# A nanobody interface with a bacterial molybdopterin oxidoreductase

The starting design is a 123-residue nanobody that meets a bacterial molybdopterin oxidoreductase with all three CDRs and part of its framework.

Target sequence: MNGQFTCVVCPTGCVVNAEWNETELLSTDHAQCKLSWDYVRGEIFDPRRTVTTTVRVDDGDLPLVSVKSDPPVPKRTVFEVMQHLSHVVVKAPVNIGDIVVTNVLDTGSNIVATKRIQRKV

Starting nanobody: QVQLVETGGGLVQAGGSLRLSCVASGGLDNTKLVGWFRQAPGKERDFVAGISLSTGTTYYQDSVKGRFTISRDNAKNTVYLQMNSLKPEDTAVYYCKAVVRDEDDEDDEYNVWGRGTLVTVSS

Co-folded model of the target and the binder:
Amino acid sequence: MNGQFTCVVCPTGCVVNAEWNETELLSTDHAQCKLSWDYVRGEIFDPRRTVTTTVRVDDGDLPLVSVKSDPPVPKRTVFEVMQHLSHVVVKAPVNIGDIVVTNVLDTGSNIVATKRIQRKV
Amino acid sequence: QVQLVETGGGLVQAGGSLRLSCVASGGLDNTKLVGWFRQAPGKERDFVAGISLSTGTTYYQDSVKGRFTISRDNAKNTVYLQMNSLKPEDTAVYYCKAVVRDEDDEDDEYNVWGRGTLVTVSS
């Protein structure tokens, strides 16, 4: 397998050409740059994504609060995390940075609120 | 559309400290990597430090290891560069760069640059 990646250290956006198999990075055309090697390997074998969505708010001045994963979750888990969050309900008030779900689906990532929701009066 | 703004530059005595901030309007959720670069007068823009927003892995040019620390606050869409034990040779305009995934083709990437912030270290 092969592909192209951005060089970490190059200000002009040099392209790193890489070749890999199922388990390891085999070569890059920037072999002298350990930083580019480590970055490219991570992107190939541990791809991660930030989940952004909304969850339901009980007794809030708005019915939904925006949330995101922190840190990013493994890419393979994104759909399962989204599905799980569709059933989550939090009680107002909600503050920015509040952990809505701790260690979501054993990913090591929390789901945190990105908006404040006050309690309904 | 990601846009980057650097703050925190200024004049400091040798041996002093500064913290630079790179704030991403439009957020960092689709950003793979943030790097700090610097350009001294008459010189090319050089890599200083970088952080993978996927893994949290940090990268440093050898000349700044042990003195500079890159970190992130995902809730604030901000990446920091803590610069300690500053030397006159650290004087430069410091730029933040983000490597962002293309919305239409996840395998494509593009670079976004901030406008820079001046750091002056006096002897």
């Amino acid at each position: 397998m092969n592909g192209q990646f951005t060089c970490v250290v190059c200000p002009t956006g040099c392209v790193v050409n890489a070749e890999w198999n199922e388990t390891e990075l085999l070569s890059t055309d920037h072999a002298q740059c350990k930083l580019s090697w480590d970055y490219v390997r991570g992107e190939i074998f541990d791809p991660r994504r930030t989940v952004t969505t909304t969850v339901r708010v009980d007794d809030g001045d708005l019915p939904l609060v925006s949330v995101k994963s922190d840190p990013p979750v493994p890419k393979r888990t994104v759909f399962e995390v989204m599905q799980h969050l569709s059933h989550v309900v939090v009680k107002a008030p909600v503050n920015i940075g509040d952990i809505v779900v701790t260690n979501v689906l054993d990913t090591g990532s929390n789901i945190v609120a990105t908006k404040r929701i006050q309690r309904k009066v | 559309q990601v846009q980057l703004v650097e703050t925190g530059g200024g004049l400091v005595q040798a041996g002093g400290s500064l913290r630079l901030s790179c704030v991403a309007s439009g957020g960092l959720d689709n950003t793979k990597l943030v790097g700090w670069f610097r350009q001294a007068p008459g010189k090319e823009r050089d890599f200083v430090a970088g952080i993978s927003l996927s893994t949290g892995t940090t990268y440093y040019q050898d000349s700044v290891k042990g003195r500079f620390t890159i970190s992130r606050d995902n809730a604030k869409n901000t990446v920091y560069l803590q610069m300690n034990s500053l030397k006159p040779e650290d004087t430069a305009v410091y730029y933040c760069k983000a490597v962002v995934r293309d919305e239409d083709d996840e395998d494509d990437e593009y670079n976004v640059w901030g406008r820079g912030t001046l750091v002056t270290v006096s002897s």

Residues are numbered sequentially along each chain, not by an antibody scheme. The nanobody's framework residues F37, R45, F47 and W113 gather around the target loop from V8 to P11, while its L33 and Y59 lie against the target helix carrying L35 and Y39. Salt bridges join binder D29 to target K68, binder K32 to target E43, and binder E106 to target R49 and K75. All structures and shifts in binding described here are predictions, not measurements.

## The CDR1 and CDR2 face

The first variant, K32R+S54R, ranks lower than the starting design. Originally, K32 in CDR1 pairs with target E43, and S54 in CDR2 just grazes target E43, R48 and P72. With both arginines present, the nanobody cannot be placed reliably. Extra bulk and positive charge near target R48 may be responsible, but the two changes cannot be separated here.

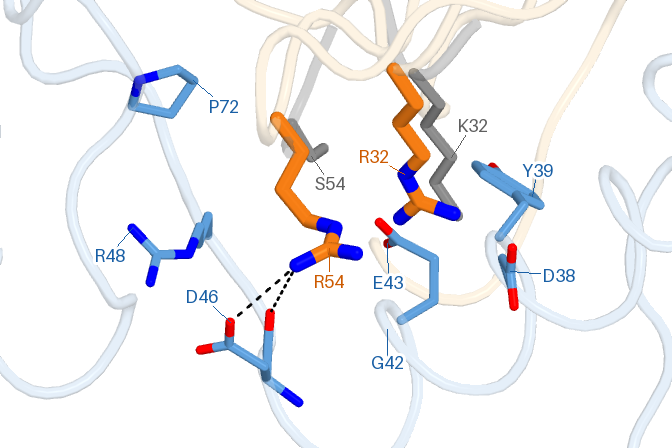
K32R+S54R near target E43, R48 and P72, with old side chains in gray, new ones in orange and target residues in blue. Here and below, any dashes link polar atoms that lie close in one sampled model; a bond that most other predictions lack is treated as absent in the text.

With Y59I+N111Q, predicted affinity rises. In CDR2, Y59 lies against target L35 and Y39, whereas the smaller I59 meets target C33 and L35. In CDR3, N111 hardly reaches the target, but the longer Q111 rests on target T6. Either adjustment could improve the fit, even though binder R45 and F47 give up some packing. Both are carried forward in the best design so far.

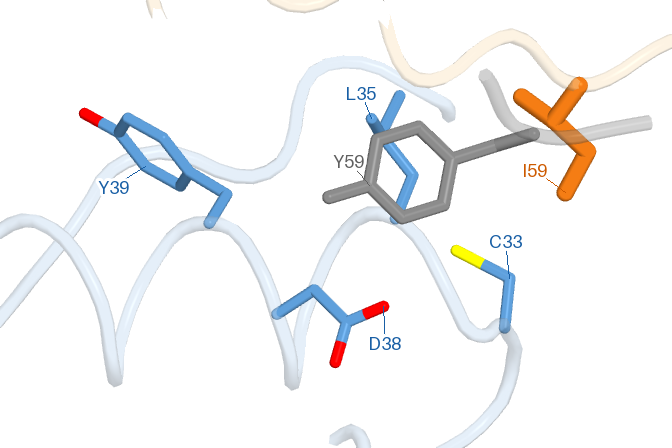
Y59I beside target C33, L35 and Y39.

## CDR3 and CDR1 along the target's strands and loops

V99T leaves the ranking about the same. The CDR3 valine sits against target T6, which the similarly shaped but more polar threonine only brushes. Elsewhere, binder S54 gains a hydrogen bond to target E43 while binder R101 loses a salt bridge to it. Such exchanges may cancel out, and valine is retained.

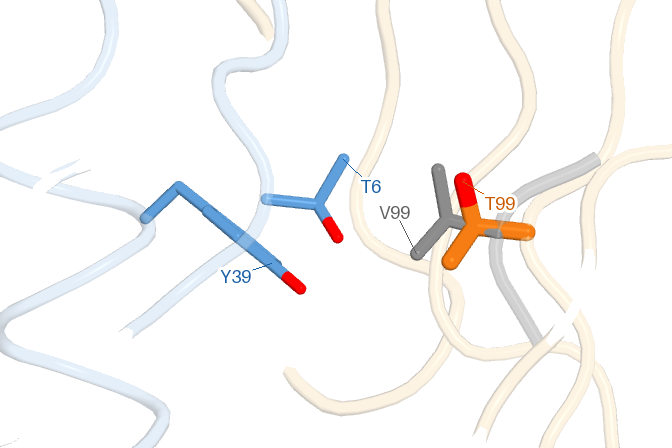
V99T with target T6 and Y39.

Predicted affinity falls sharply with L33R. The CDR1 leucine nestles among target V8, L35 and Y39, and the arginine variant has no dependable binding mode. This hydrophobic patch probably offers little to repay the cost of stripping water from a charged group.

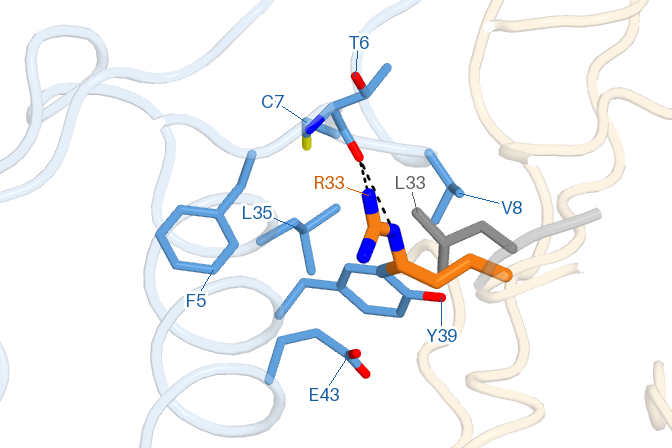
L33R among target V8, L35 and Y39.

D29T ranks far lower than the best design so far. In CDR1, D29 forms a salt bridge with target K68 and lies against target T50, to which it makes a backbone hydrogen bond. Threonine yields no well-defined complex, plausibly because a neutral side chain cannot replace the charge pair.

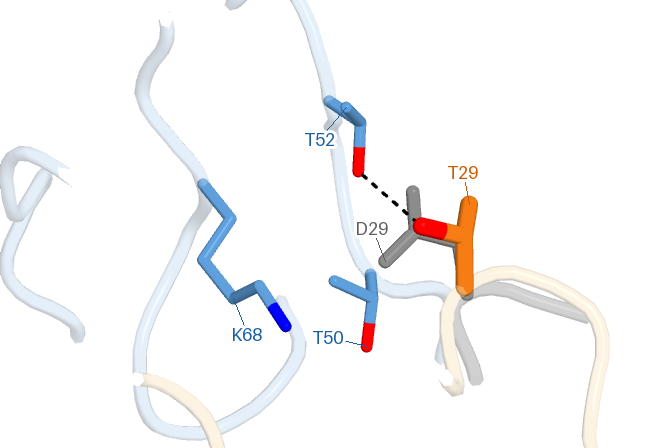
D29T next to target T50, T52 and K68.

K97A, at the base of CDR3, ranks higher and becomes the best design so far. The lysine donates a hydrogen bond to the backbone of target C10, while alanine makes no lasting contact. The nanobody shifts, bringing its D29, L33 and F47 against target T52, T6 and V8 respectively, although its K32 loses the salt bridge to target E43. Removing a long, charged side chain may let the surrounding surfaces settle together, outweighing the lost bonds.

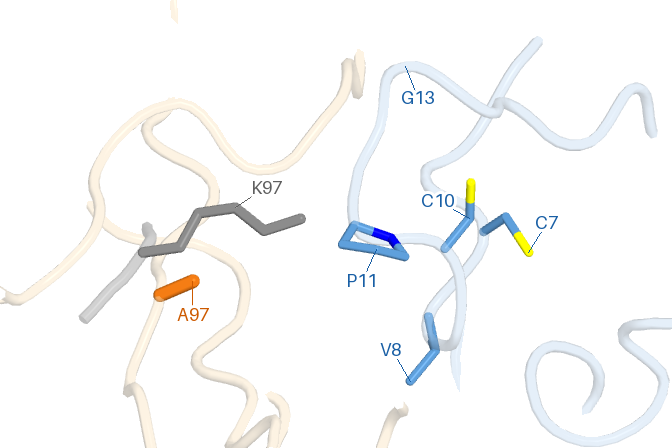
K97A beside target V8, C10 and P11.

On this background, E109L brings a large fall in predicted affinity. The CDR3 glutamate rests on target G13 and hydrogen-bonds to its backbone, and with leucine the nanobody's placement becomes uncertain. The likely difficulty is that a hydrocarbon side chain cannot satisfy the polar backbone of this loop.

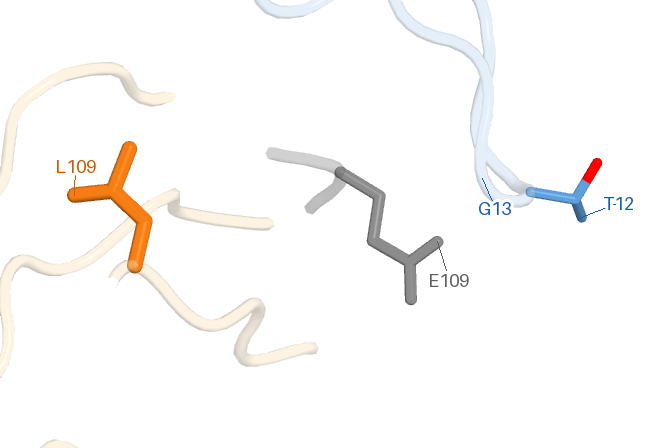
E109L laid onto the earlier design's pose, near target T12 and G13.

The K32F variant ranks much lower. At this stage binder K32 only skims target Y39 and E43, so its contacts do not readily explain the size of the effect. The phenylalanine variant gives no trustworthy structure from which to read new ones.

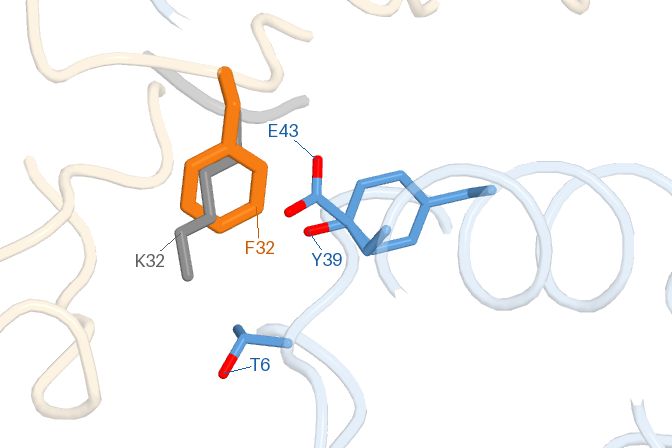
K32F near target Y39 and E43.

For S54A+Y110Q, predicted affinity drops steeply. Beforehand, binder S54 hydrogen-bonds to the backbone of target R48, and Y110 in CDR3 both leans on target V8 and bonds to its backbone. Afterwards, no clear arrangement emerges. Loss of the serine hydroxyl, the tyrosine side chain or both could account for this.

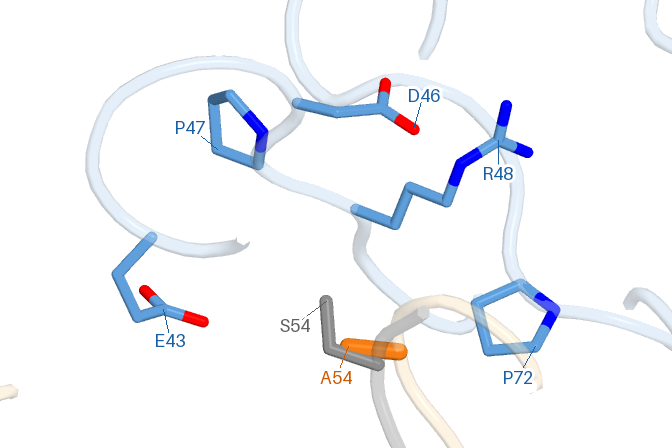
S54A with target E43, R48 and P72.

L33F raises predicted affinity and is carried forward. Leucine touches target T6, V8 and Y39, and phenylalanine keeps the contacts with V8 and Y39. Binder F47 and I59 lose some packing, but salt bridges return between binder K32 and target E43 and between binder E106 and target R49. Taken with L33R, this suggests that the patch accepts a larger side chain provided it is hydrophobic.

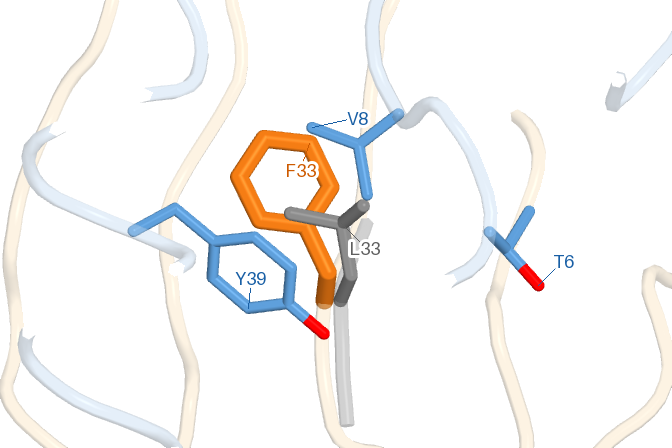
L33F against target T6, V8 and Y39.

## The polar surface around target E43, R48 and K68

T55P ranks far below the best design so far. In CDR2, T55 rests on target D46, whereas proline meets target R48, and neighbouring binder S54 loses the hydrogen bond it now makes to target E43. Proline's constrained backbone may bend the loop away from a favorable shape.

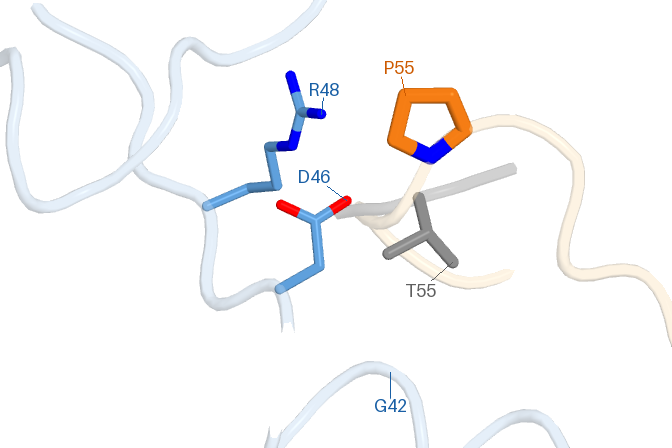
T55P near target G42, D46 and R48.

With S54Y, predicted affinity falls a long way. The serine's hydrogen bond to target E43 gives way to tyrosine packing against target R48 and P72, and binder K32 also loses packing with target E43. The added aromatic surface appears to be a poor exchange for a small, well-placed hydroxyl.

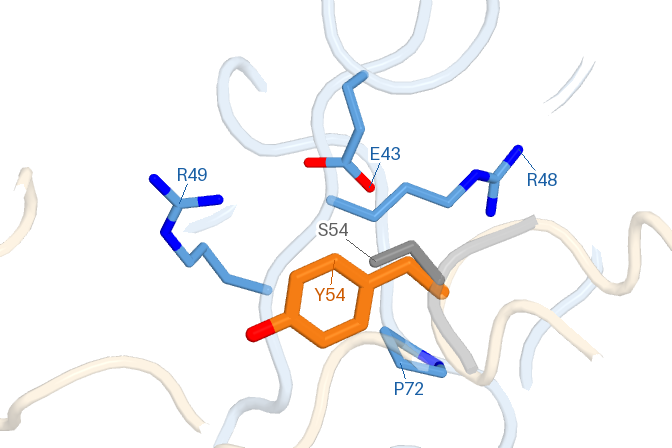
S54Y among target E43, R48 and P72.

D29W also ranks much lower. Tryptophan keeps the aspartate's contact with target T52 but loses target T50 and the salt bridge to target K68, and the bond from binder S54 to target E43 disappears too. Since a small and a large neutral replacement both fare poorly, negative charge is probably what matters at this position.

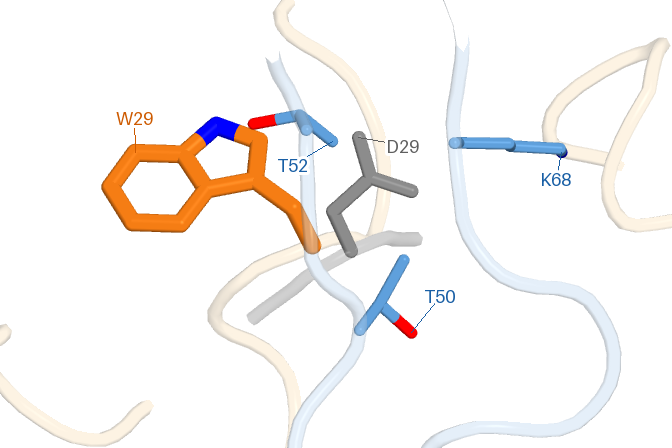
D29W beside target T50, T52 and K68.

The paired change L53V+R101M lowers predicted affinity. Binder position 53 scarcely reaches target P72 with either side chain. In CDR3, methionine preserves the arginine's packing against target R49 and removes a close approach of like charges, which might be expected to help. However, binder K32, T55 and N74 lose packing with target E43, D46 and D70 respectively. These losses may outweigh the relief, though neither change can be singled out.

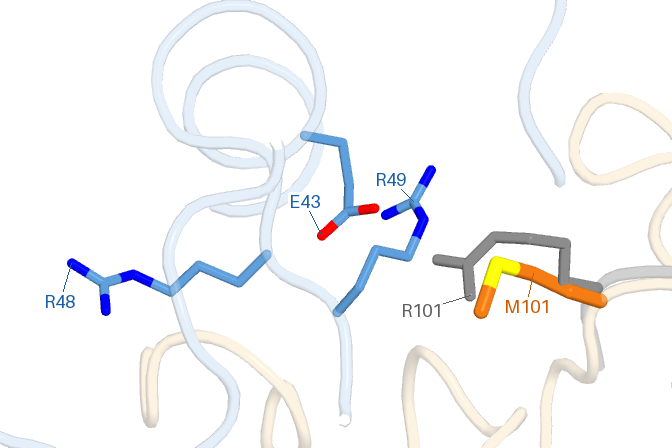
R101M with target E43, R48 and R49.

S54R on its own ranks far lower. Arginine turns the serine's hydrogen bond with target E43 into a salt bridge, but it also presses against the positively charged target R49. Farther away, binder N74 loses its backbone hydrogen bond to target K68 and its packing against target D70. As with tyrosine, a large side chain here seems to unsettle other contacts.

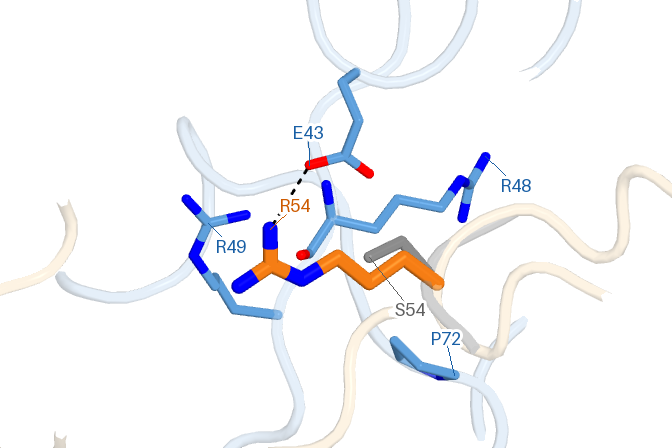
S54R near target E43, R48 and R49.

## Along the target helix

Predicted affinity falls greatly with S52R+T55V. These CDR2 residues originally sit against target Y39 and D46 respectively, and the variant cannot be docked with any certainty. Arginine may crowd the helix, or valine may be a poor neighbour for the aspartate, but their effects are not isolated.

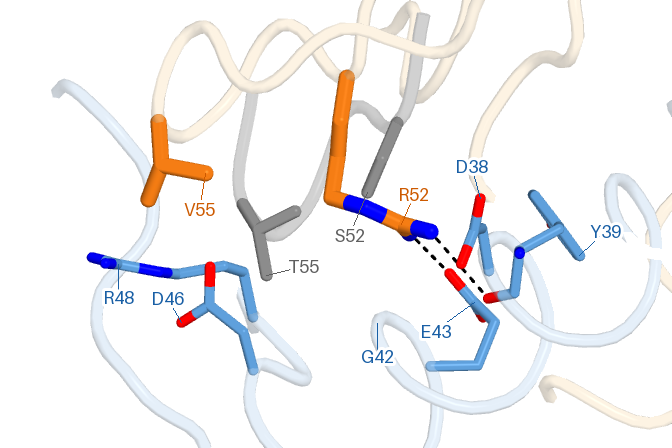
S52R+T55V alongside target Y39, E43 and D46.

K32I ranks far lower. In the best design so far, K32 both lies against target E43 and forms a salt bridge with it, and isoleucine leaves the complex unresolved. Loss of charge is a plausible cause. It may not be the whole explanation, because K32F is also costly when that bridge is absent.

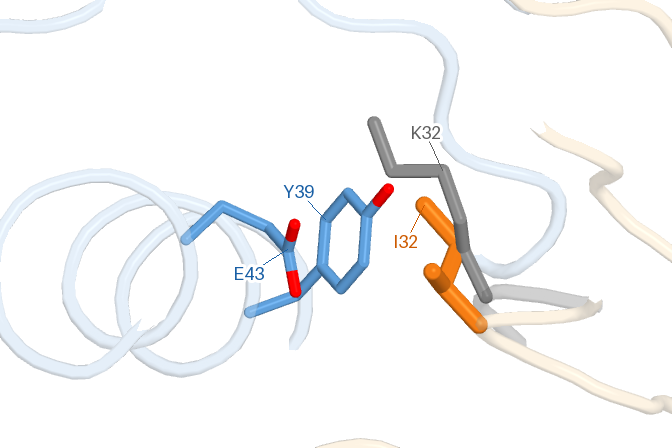
K32I beside target Y39 and E43.

S54E+I59L produces a steep fall in predicted affinity. Before the changes, binder S54 bonds to target E43 and binder I59 fits against target V9, L35 and S36. The variant has no reliable placement. Glutamate could repel target E43, and leucine's different branching could disturb the packing, but their shares are unknown.

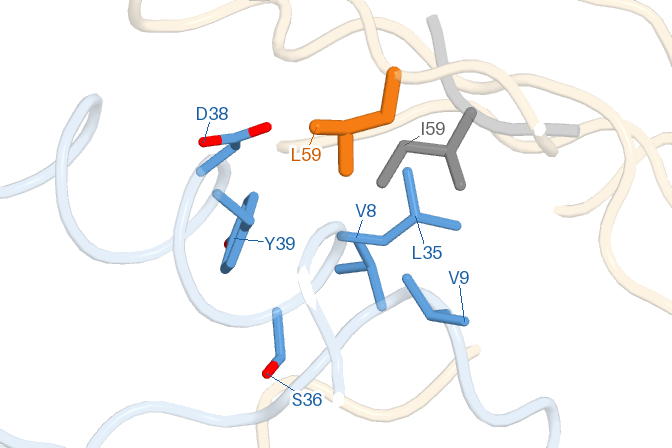
I59L among target V9, L35 and S36.

## The interface as a whole

The best design overall carries L33F+Y59I+K97A+N111Q. It ranks far higher than the starting nanobody, and its interface is predicted with confidence.

Final nanobody: QVQLVETGGGLVQAGGSLRLSCVASGGLDNTKFVGWFRQAPGKERDFVAGISLSTGTTIYQDSVKGRFTISRDNAKNTVYLQMNSLKPEDTAVYYCAAVVRDEDDEDDEYQVWGRGTLVTVSS

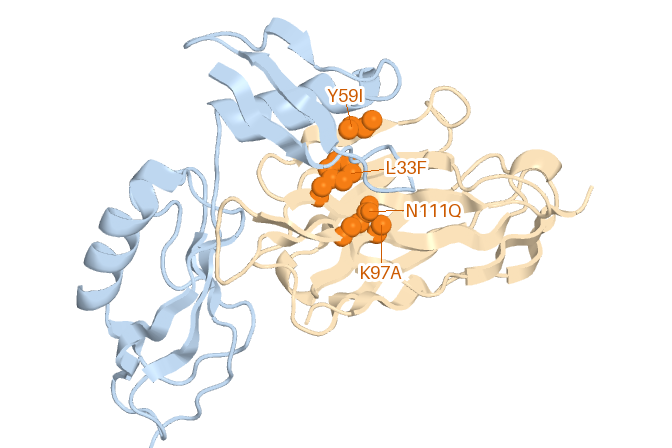
The whole final complex, with the target in pale blue, the binder in pale orange and side chains that differ from the start as orange spheres.

The predictions favor a hydrophobic center over the target's V8 to P11 loop and the adjoining helix. The binder supplies it with phenylalanine at 33 and the framework residues F37, F47 and W113, which are not varied here. Alanine is preferred to lysine at binder position 97, while I59 and Q111 are supported only as a pair.

Around that center, the predictions favor specific polar partners: binder D29 for target K68, binder K32 and a small S54 for target E43, and binder E109 for target T6 and its backbone. They argue against arginine at binder position 33, neutral replacements at 29, hydrophobic ones at 32 or 109, bulk at 54 and proline at 55. On this surface, a new contact or salt bridge can come with lower predicted affinity, so each change is best judged by what happens across the whole interface.